The target is a 3-oxoacyl-acyl-carrier protein reductase from Rhodospirillales, a member of an enzyme family that carries out a reduction step in fatty acid synthesis. The sequence used here may be only one domain of it.

Target sequence: MPTILITGANRGMGLEFARQYAAMGWRVLGTVRDPMAGRALSEAGGEVYVCDVADPAQVARLKASLAGVGIDIVLNNAGIYGENQSFGAVDPAGFMKVVAVDSLAPLKLAEAFADQLTGRKIIAAVSSKMGAMSDNTSGGSYAYRAAKATLNMVIKNLAIDLGPRGILTVALSPGWVRTDMGGPSAPLEAATAVAGMVKVMAELTEGDSGAFIHYDGSHLAW

The binder is a 65-residue minibinder, built mostly from helices, and it began as this sequence.

Starting binder: MEDPTPEELLEILEKDSNPRVQRLYKEFKRLLKNGSEEEKEEFRYIMYERYLDIKEEEEAEERRR

Modelled complex:
Amino acid sequence: MPTILITGANRGMGLEFARQYAAMGWRVLGTVRDPMAGRALSEAGGEVYVCDVADPAQVARLKASLAGVGIDIVLNNAGIYGENQSFGAVDPAGFMKVVAVDSLAPLKLAEAFADQLTGRKIIAAVSSKMGAMSDNTSGGSYAYRAAKATLNMVIKNLAIDLGPRGILTVALSPGWVRTDMGGPSAPLEAATAVAGMVKVMAELTEGDSGAFIHYDGSHLAW
Amino acid sequence: MEDPTPEELLEILEKDSNPRVQRLYKEFKRLLKNGSEEEKEEFRYIMYERYLDIKEEEEAEERRR
Repeated sequence: MPTILITGANRGMGLEFARQYAAMGWRVLGTVRDPMAGRALSEAGGEVYVCDVADPAQVARLKASLAGVGIDIVLNNAGIYGENQSFGAVDPAGFMKVVAVDSLAPLKLAEAFADQLTGRKIIAAVSSKMGAMSDNTSGGSYAYRAAKATLNMVIKNLAIDLGPRGILTVALSPGWVRTDMGGPSAPLEAATAVAGMVKVMAELTEGDSGAFIHYDGSHLAW
Repeated sequence: MEDPTPEELLEILEKDSNPRVQRLYKEFKRLLKNGSEEEKEEFRYIMYERYLDIKEEEEAEERRR
């Protein structure tokens, strides 16, 4: 049974990933930060694990709970935007917290689970075009943009370092731009973005490994 | 609550007396003024997710009383 570990799976994109993978017959392992927040994930058919991905002790407990479980995809969806990150008001502790959750945690999860990857052997992370220097024209969001740019470098490095083991990596851009291609009855934008990213991961090749890929399959500049 | 539109989110954030939400409101207004259409849609998602995080933290604090 193909198996996916999704971080931050209690709502939003994480829950939608859980729903779509469960509908495809995958075993879904999902993390939530708050033990009271697991009901939607459980109802979607996911297994609930409490883990703040920025806390090394909780990651160690997650690894122990999943000992011997083969995982086809580790999907780093957990992330925060942060607070107090406008010019002149950037909070240093807040900045470092966003980096810890959005950038460092994916690296630590890769270290924890690389030896348990099987089948497809994919490490994916939900990144953002806001972290692309080539695409940034509006500025601001100092912590979030820096963290997503850092995440892209982490994903690239993981492709290089873990590629010899058959592990593929990808930084995903969900893209929330509404499209009129589906007409006035088009599905929720989150569901469309998630379906695209599911397809990207399903079709990922060695040539794609470490790339920054939009939900529509196009390769993005950093 | 269902995903708000950008306009609905602005109203939600504006009305909330929590100072952390008011700072988020200011940031969202700035982005909506300066961002591309794609940035505005992504920011709507991440701002709403951050708003929900703040509300969950408030609820957790209340449960400890």

The site on the target is a patchwork of charged and greasy surface. Arg11 and Arg33 make one end strongly positive, with Asp34 close by. Tyr81 sits in a loop beside Glu83, Asn84 and Ser86. Further along come Lys129, Met130, Tyr144 and Arg145, and then Trp176. The binder covers this surface with its second and third helices. In the starting model, binder residues Glu49, Asp53 and Glu56 paired with the target's Arg11, Glu42 bonded to Ser128 and Tyr144, and Ile46 and Met47 lay against Tyr81. The structures and the binding outcomes alike are computer estimates based on predicted interfaces, and none has been tested in the laboratory.

The first design put methionine in place of Arg44 and aspartate in place of Glu49, both on the binder's third helix. It is predicted to strengthen binding, and both mutations were carried into the template. Arg44 had no lasting contact, whereas Met44 lay against the target's Trp176 and Leu188, a plausible gain for a greasy side chain. Asp49 kept its salt bridge and backbone hydrogen bond to Arg11 but lost some packing there. Since the two came together, neither can claim the credit.

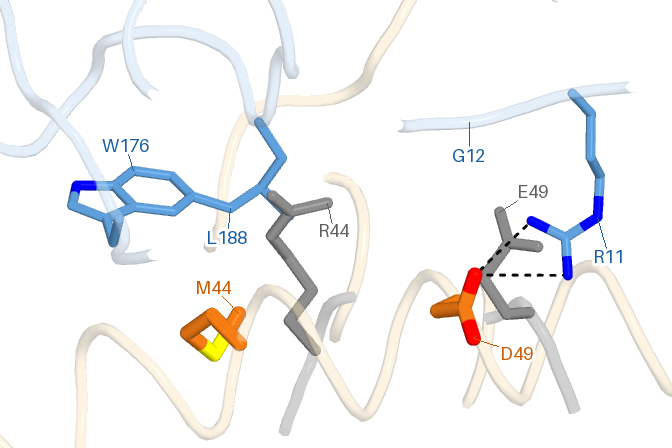
Glu49 to Asp and Arg44 to Met on the binder, with the old side chains in gray, the new ones in orange, and the target's Arg11, Gly12, Trp176 and Leu188 in blue. Each close-up shows one of several predicted models, with close polar atoms joined by dashes; the discussion ignores those that don't recur across predictions.

Next came tyrosine in place of Ser36, in a binder loop, and methionine in place of Tyr45 on the third helix. Predicted binding was reduced, so the template stood. Tyr36 settled against the target's Thr137, which Ser36 had only grazed, and Met45 kept the contact with Trp176 while adding Pro174. Elsewhere, binder Glu38 lost its salt bridge to Lys129, and that lost charge pairing may have outweighed the new packing.

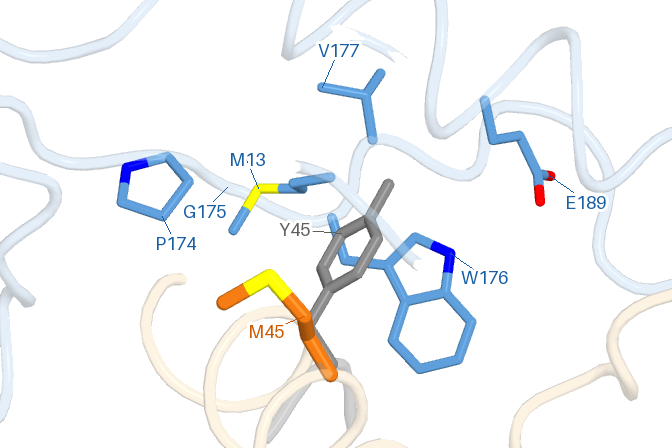
Tyr45 to Met on the binder, near the target's Met13, Pro174 and Trp176.

Tyrosine in place of Asp3, near the binder's start, was then paired with threonine in place of Ser36. This design ranked worse than the template and was dropped. Asp3 had packed against the target's Leu188 and Glu189; Tyr3 touched more residues, including Met13 and Pro187, but all of them lightly. Thr36 made only faint contact, much like serine. Neighboring binder residues Pro4, Thr5 and Pro6 also lost their contacts around Ser185 and Leu188, so the larger ring may have fitted poorly there.

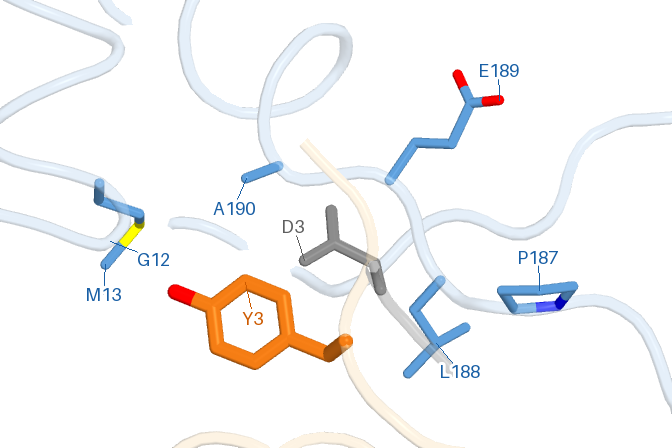
Asp3 to Tyr on the binder, near the target's Met13, Pro187 and Leu188.

Three mutations on the third helix followed: glycine in place of Glu41, leucine in place of Ile46 and threonine in place of Arg50. The modelled interaction got much stronger, and all three joined the template. On paper the trade looks poor. Glu41 had packed on the target's Trp176 and Arg178, and Arg50 had paired with Glu83; their replacements barely made contact. Leu46 kept Tyr81 and Tyr144 but not Met130. However, the binder shifted as a whole, and its Glu39 gained a salt bridge to Arg145. The better placement may matter more than the lost contacts, though the model does not show which mutation brought it about.

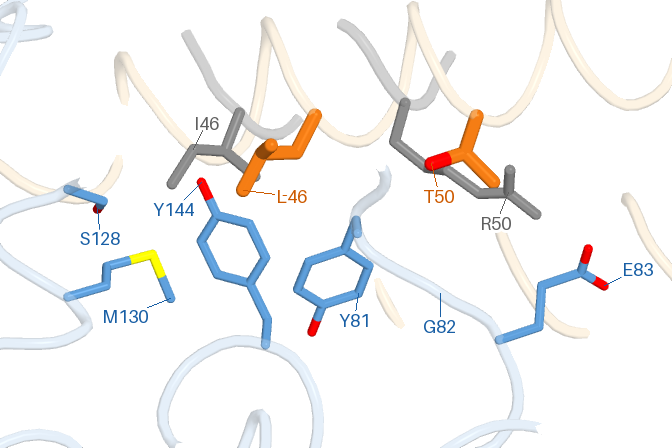
Ile46 to Leu and Arg50 to Thr on the binder, near the target's Tyr81, Glu83 and Tyr144.

Against this new template, serine replaced Glu27 on the second helix, while glycine replaced Asp49 and alanine replaced Asp53 on the third. Predicted binding was greatly reduced. Glu27 had bonded to the target's Tyr81 and Ser86, and Ser27 only brushed Ser86. Gly49 kept the backbone hydrogen bond to Arg11 but had no charge to offer, and Ala53 lost its pairing with Arg11 and Arg33. Stripping three acids from a site rich in arginine is a likely reason.

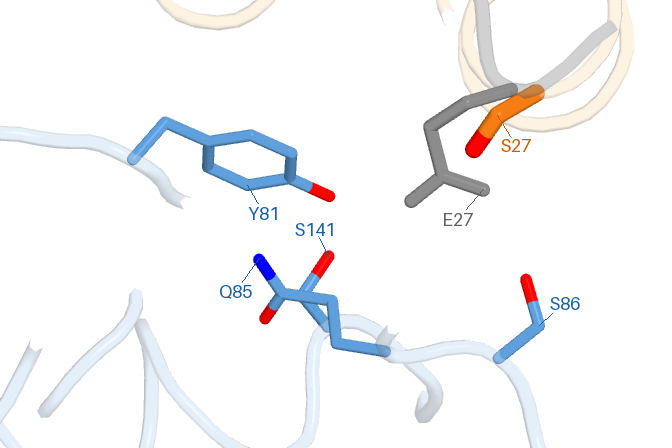
Glu27 to Ser on the binder, near the target's Tyr81, Ser86 and Ser141.

With the template unchanged, histidine in place of Met47 was tried alongside glutamate in place of Asp49. The pair is predicted to weaken binding. His47 still packed on the target's Tyr81, and Glu49 kept both bonds to Arg11 while packing on it as well. The only loss was binder Glu38's packing on Lys129, so the contacts give no clear explanation.

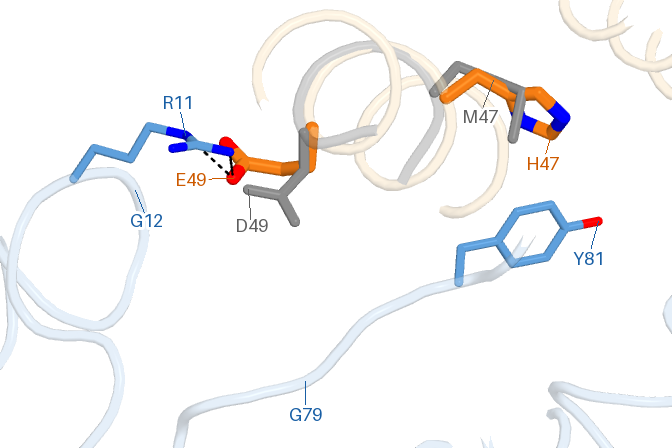
Asp49 to Glu and Met47 to His on the binder, near the target's Arg11 and Tyr81.

Another design combined aspartate in place of Asn34, at the end of the second helix, with leucine in place of Glu42 on the third. It ranked far worse. Position 34 grazed the target's Ser138 either way. Glu42, by contrast, had bonded to Ser128 and Tyr144 and packed on Met130 and Trp176, and Leu42 kept only Met130. Binder Glu39 also lost its partners Ser138 and Arg145. A greasy side chain cannot replace those hydrogen bonds, which probably accounts for part of the drop.

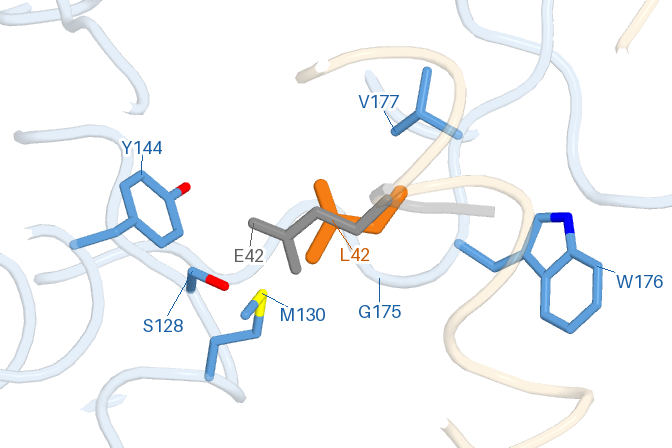
Glu42 to Leu on the binder, near the target's Ser128, Met130, Tyr144 and Trp176.

Tyrosine in place of Glu39 and serine in place of Phe43 were introduced together, and the modelled interaction got weaker. Tyr39 found new company, packing on the target's Lys129 and Met130 and bonding to Asp135, but it gave up the salt bridge to Arg145 and the bond to Ser138. Ser43 lost Phe43's packing on Met130. Losing both a charge pair and a greasy contact may have cost more than the tyrosine returned.

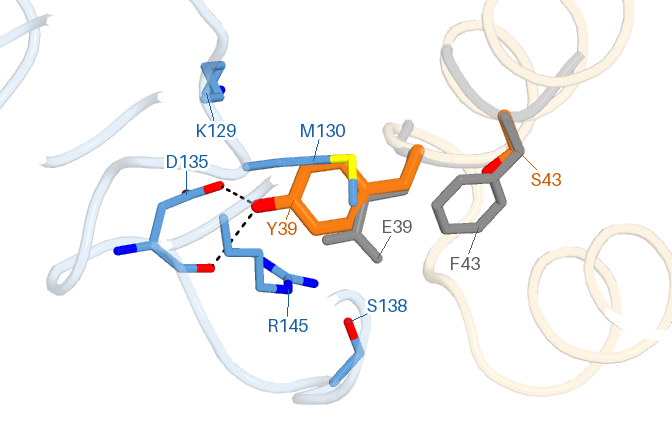
Glu39 to Tyr and Phe43 to Ser on the binder, near the target's Met130, Asp135 and Arg145.

The following design placed tyrosine at Leu31, on the second helix, and glutamine at Met47. Predicted binding was again reduced. Both original residues had packed on the target's Tyr81; Tyr31 had no steady contact and Gln47 barely reached it. Binder Phe43 moved from Met130 to Tyr81, which did not make up the difference. Tyr81 seems to be better served by the original greasy pair.

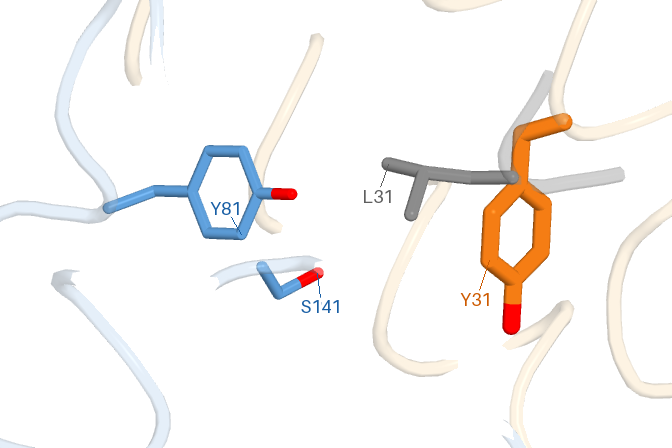
Leu31 to Tyr on the binder, near the target's Tyr81 and Ser141.

Glutamate in place of Pro6, methionine in place of Leu31 and lysine in place of Glu39 made up the next design, which ranked worse. Glu6 did well by its contacts, with a salt bridge to the target's Arg178 and a backbone hydrogen bond to Pro184. Met31, however, let go of Tyr81, and Lys39 exchanged Arg145 and Ser138 for a salt bridge to Asp135. One likely problem is that lysine puts a positive charge in a place where glutamate had been answering Arg145.

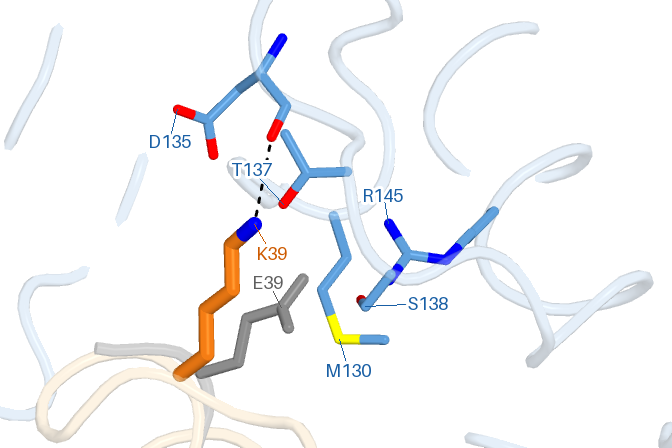
Glu39 to Lys on the binder, near the target's Asp135, Ser138 and Arg145.

Glutamine then replaced both Glu27 and Glu42, with tryptophan in place of Leu46. This is predicted to weaken binding severely. Trp46 made the most of its size, reaching the target's Gly79, Ile80, Tyr81 and Tyr144. Gln27 turned to the backbone of Asn84 and Gln85, losing Tyr81 and Ser86, while Gln42 kept Ser128 but lost its bond to Tyr144 and its packing on Trp176. The two neutral amides look like weaker partners here than the acids they replaced.

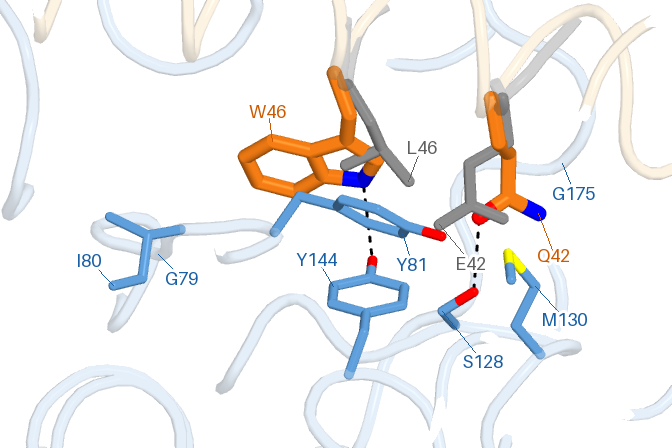
Glu42 to Gln and Leu46 to Trp on the binder, near the target's Ile80, Tyr81, Ser128 and Tyr144.

A gentler design put isoleucine at both Leu46 and Leu52. It still ranked worse. Ile46 packed on the target's Tyr81 and Tyr144 and Ile52 on Arg11, just as the leucines had. The listed contacts therefore do not explain the result; a difference in fit between the two side-chain shapes is possible.

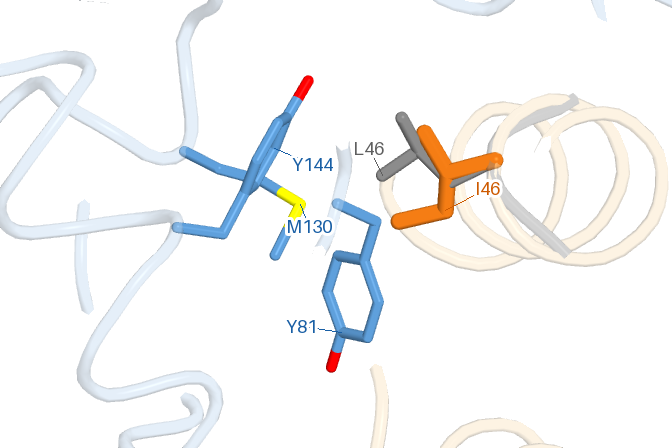
Leu46 to Ile on the binder, near the target's Tyr81, Met130 and Tyr144.

Aspartate in place of Glu27, lysine in place of Arg30 and asparagine in place of Leu46 came next, and predicted binding was reduced. Asp27 kept the charge but, being shorter, only skimmed the target's Asn84 and Ser86. Lys30 lost even the light contacts of arginine. Asn46 held Tyr81 but not Tyr144, as might be expected of a polar group set against aromatic rings.

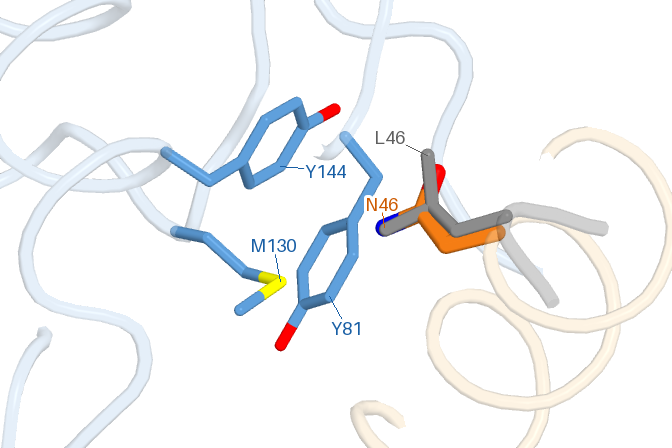
Leu46 to Asn on the binder, near the target's Tyr81 and Tyr144.

Two loop mutations, alanine in place of Gly35 and threonine in place of Ser36, left predicted binding essentially unchanged, and the template was kept. Both positions only grazed the target's Ser138 before and after, with Thr36 adding a light touch on Thr137. Such small changes at the rim would be expected to matter little.

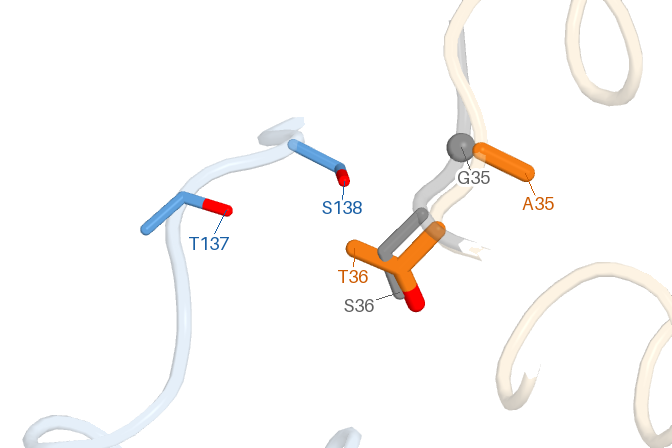
Ser36 to Thr and Gly35 to Ala on the binder, near the target's Thr137 and Ser138.

Methionine in place of Leu46 was joined by aspartate in place of Leu52, and this design ranked far worse. Met46 kept Tyr81 and Tyr144, and Asp52 still packed on the target's Arg11, though without a salt bridge. Binder Glu27 lost Ser86, and Met47 lost Tyr81. One more acid near Arg11 evidently did not help in the model, perhaps because a greasy contact was given up for it.

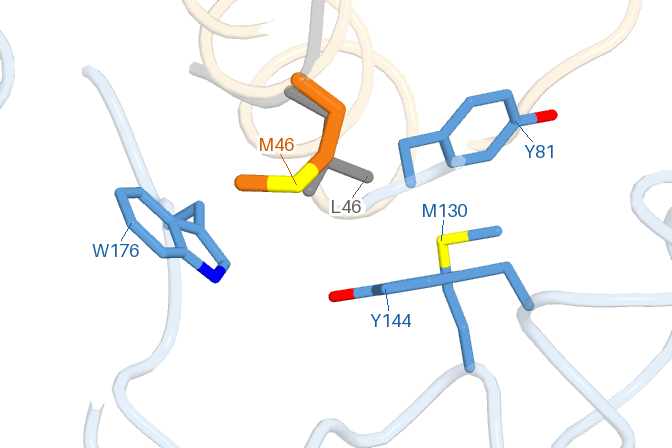
Leu46 to Met on the binder, near the target's Tyr81, Met130 and Tyr144.

Proline in place of Glu27, serine in place of Met44 and phenylalanine in place of Leu46 were tested as a trio, and the modelled interaction became far weaker. Phe46 still packed on the target's Tyr81 and Tyr144, and position 44 had no steady contact in either version. Pro27 lost the bonds to Tyr81 and Ser86, and the whole binder shifted. Proline tends to disrupt helices, so it is a reasonable suspect.

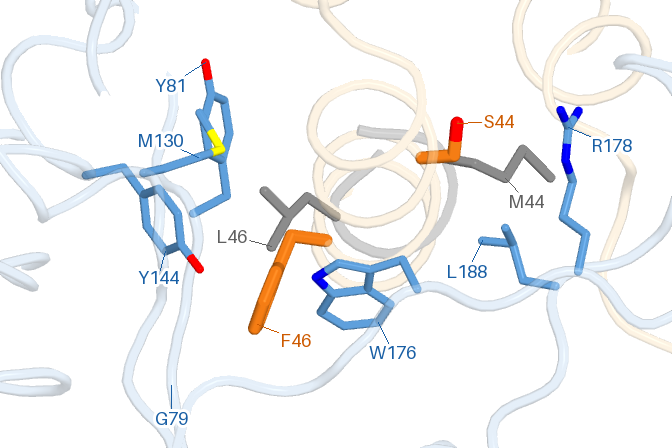
Leu46 to Phe and Met44 to Ser on the binder, near the target's Tyr81, Tyr144 and Trp176.

Glutamate in place of Asp49 returned, this time with arginine in place of Ala60 farther along the third helix. The design ranked about level with the template, which was retained. Glu49 again held Arg11 by salt bridge and backbone hydrogen bond, with added packing, and Arg60 formed a new salt bridge to the target's Asp34. That extra pairing brought no predicted gain, possibly because it lies at the edge of the interface.

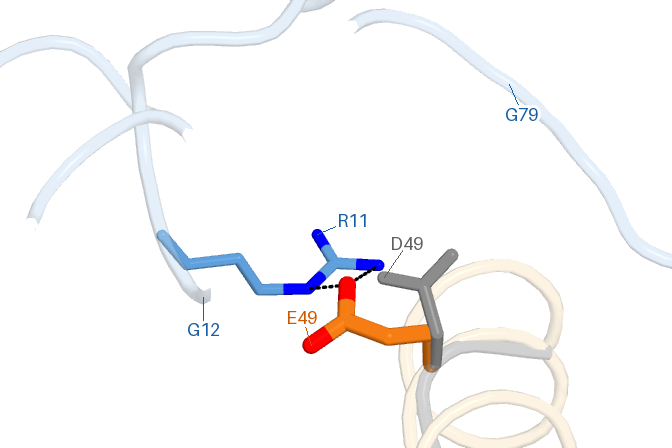
Asp49 to Glu on the binder, near the target's Arg11 and Gly12.

The best design overall is therefore the template set by the fourth design, which carries Gly41, Met44, Leu46, Asp49 and Thr50. It is predicted to bind far better than the starting binder.

Final binder: MEDPTPEELLEILEKDSNPRVQRLYKEFKRLLKNGSEEEKGEFMYLMYDTYLDIKEEEEAEERRR

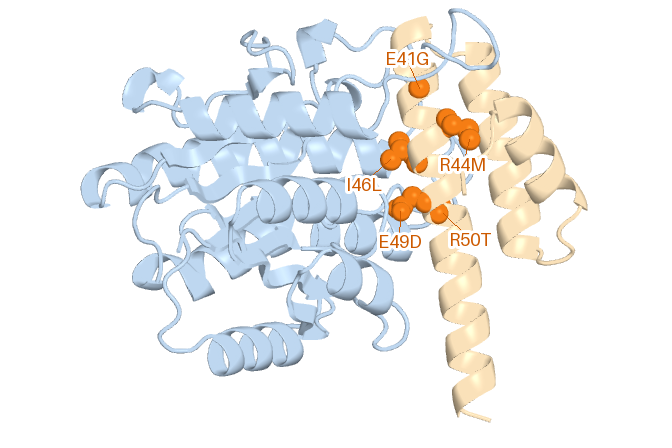
The whole final complex, with the target in pale blue, the binder in pale orange, and the side chains that differ from the start shown as orange spheres.

What does this target want from a binder? The predictions favor acids facing its basic patches. At positions 49, 53 and 56, aspartate or glutamate can answer Arg11, with Asp53 also reaching Arg33. Position 49 seems to tolerate either acid, since glutamate came out level in one pairing and worse in another. Glutamate also looks best at 39, facing Arg145 and Ser138, at 42, facing Ser128 and Tyr144, and at 27, facing Tyr81 and Ser86. Every replacement tried at those three positions came in a design that ranked worse.

Between the acids, the surface favors greasy side chains: leucine at 31 and 46 and methionine at 47 against Tyr81, phenylalanine at 43 against Met130, and tyrosine at 45 against Met13 and Trp176. Leu46 also covers Tyr144, and none of the five alternatives tried there came with an improvement. The things to avoid are neutral or greasy stand-ins for the key acids, a positive charge at 39, and proline within the second helix. The loop at 35 and 36 appears far more forgiving.

Two cautions apply. Mutations always arrived in groups, so these preferences are patterns rather than isolated effects. And counting contacts can mislead: the largest predicted gain came with the loss of a salt bridge, while several designs that added contacts ranked no better.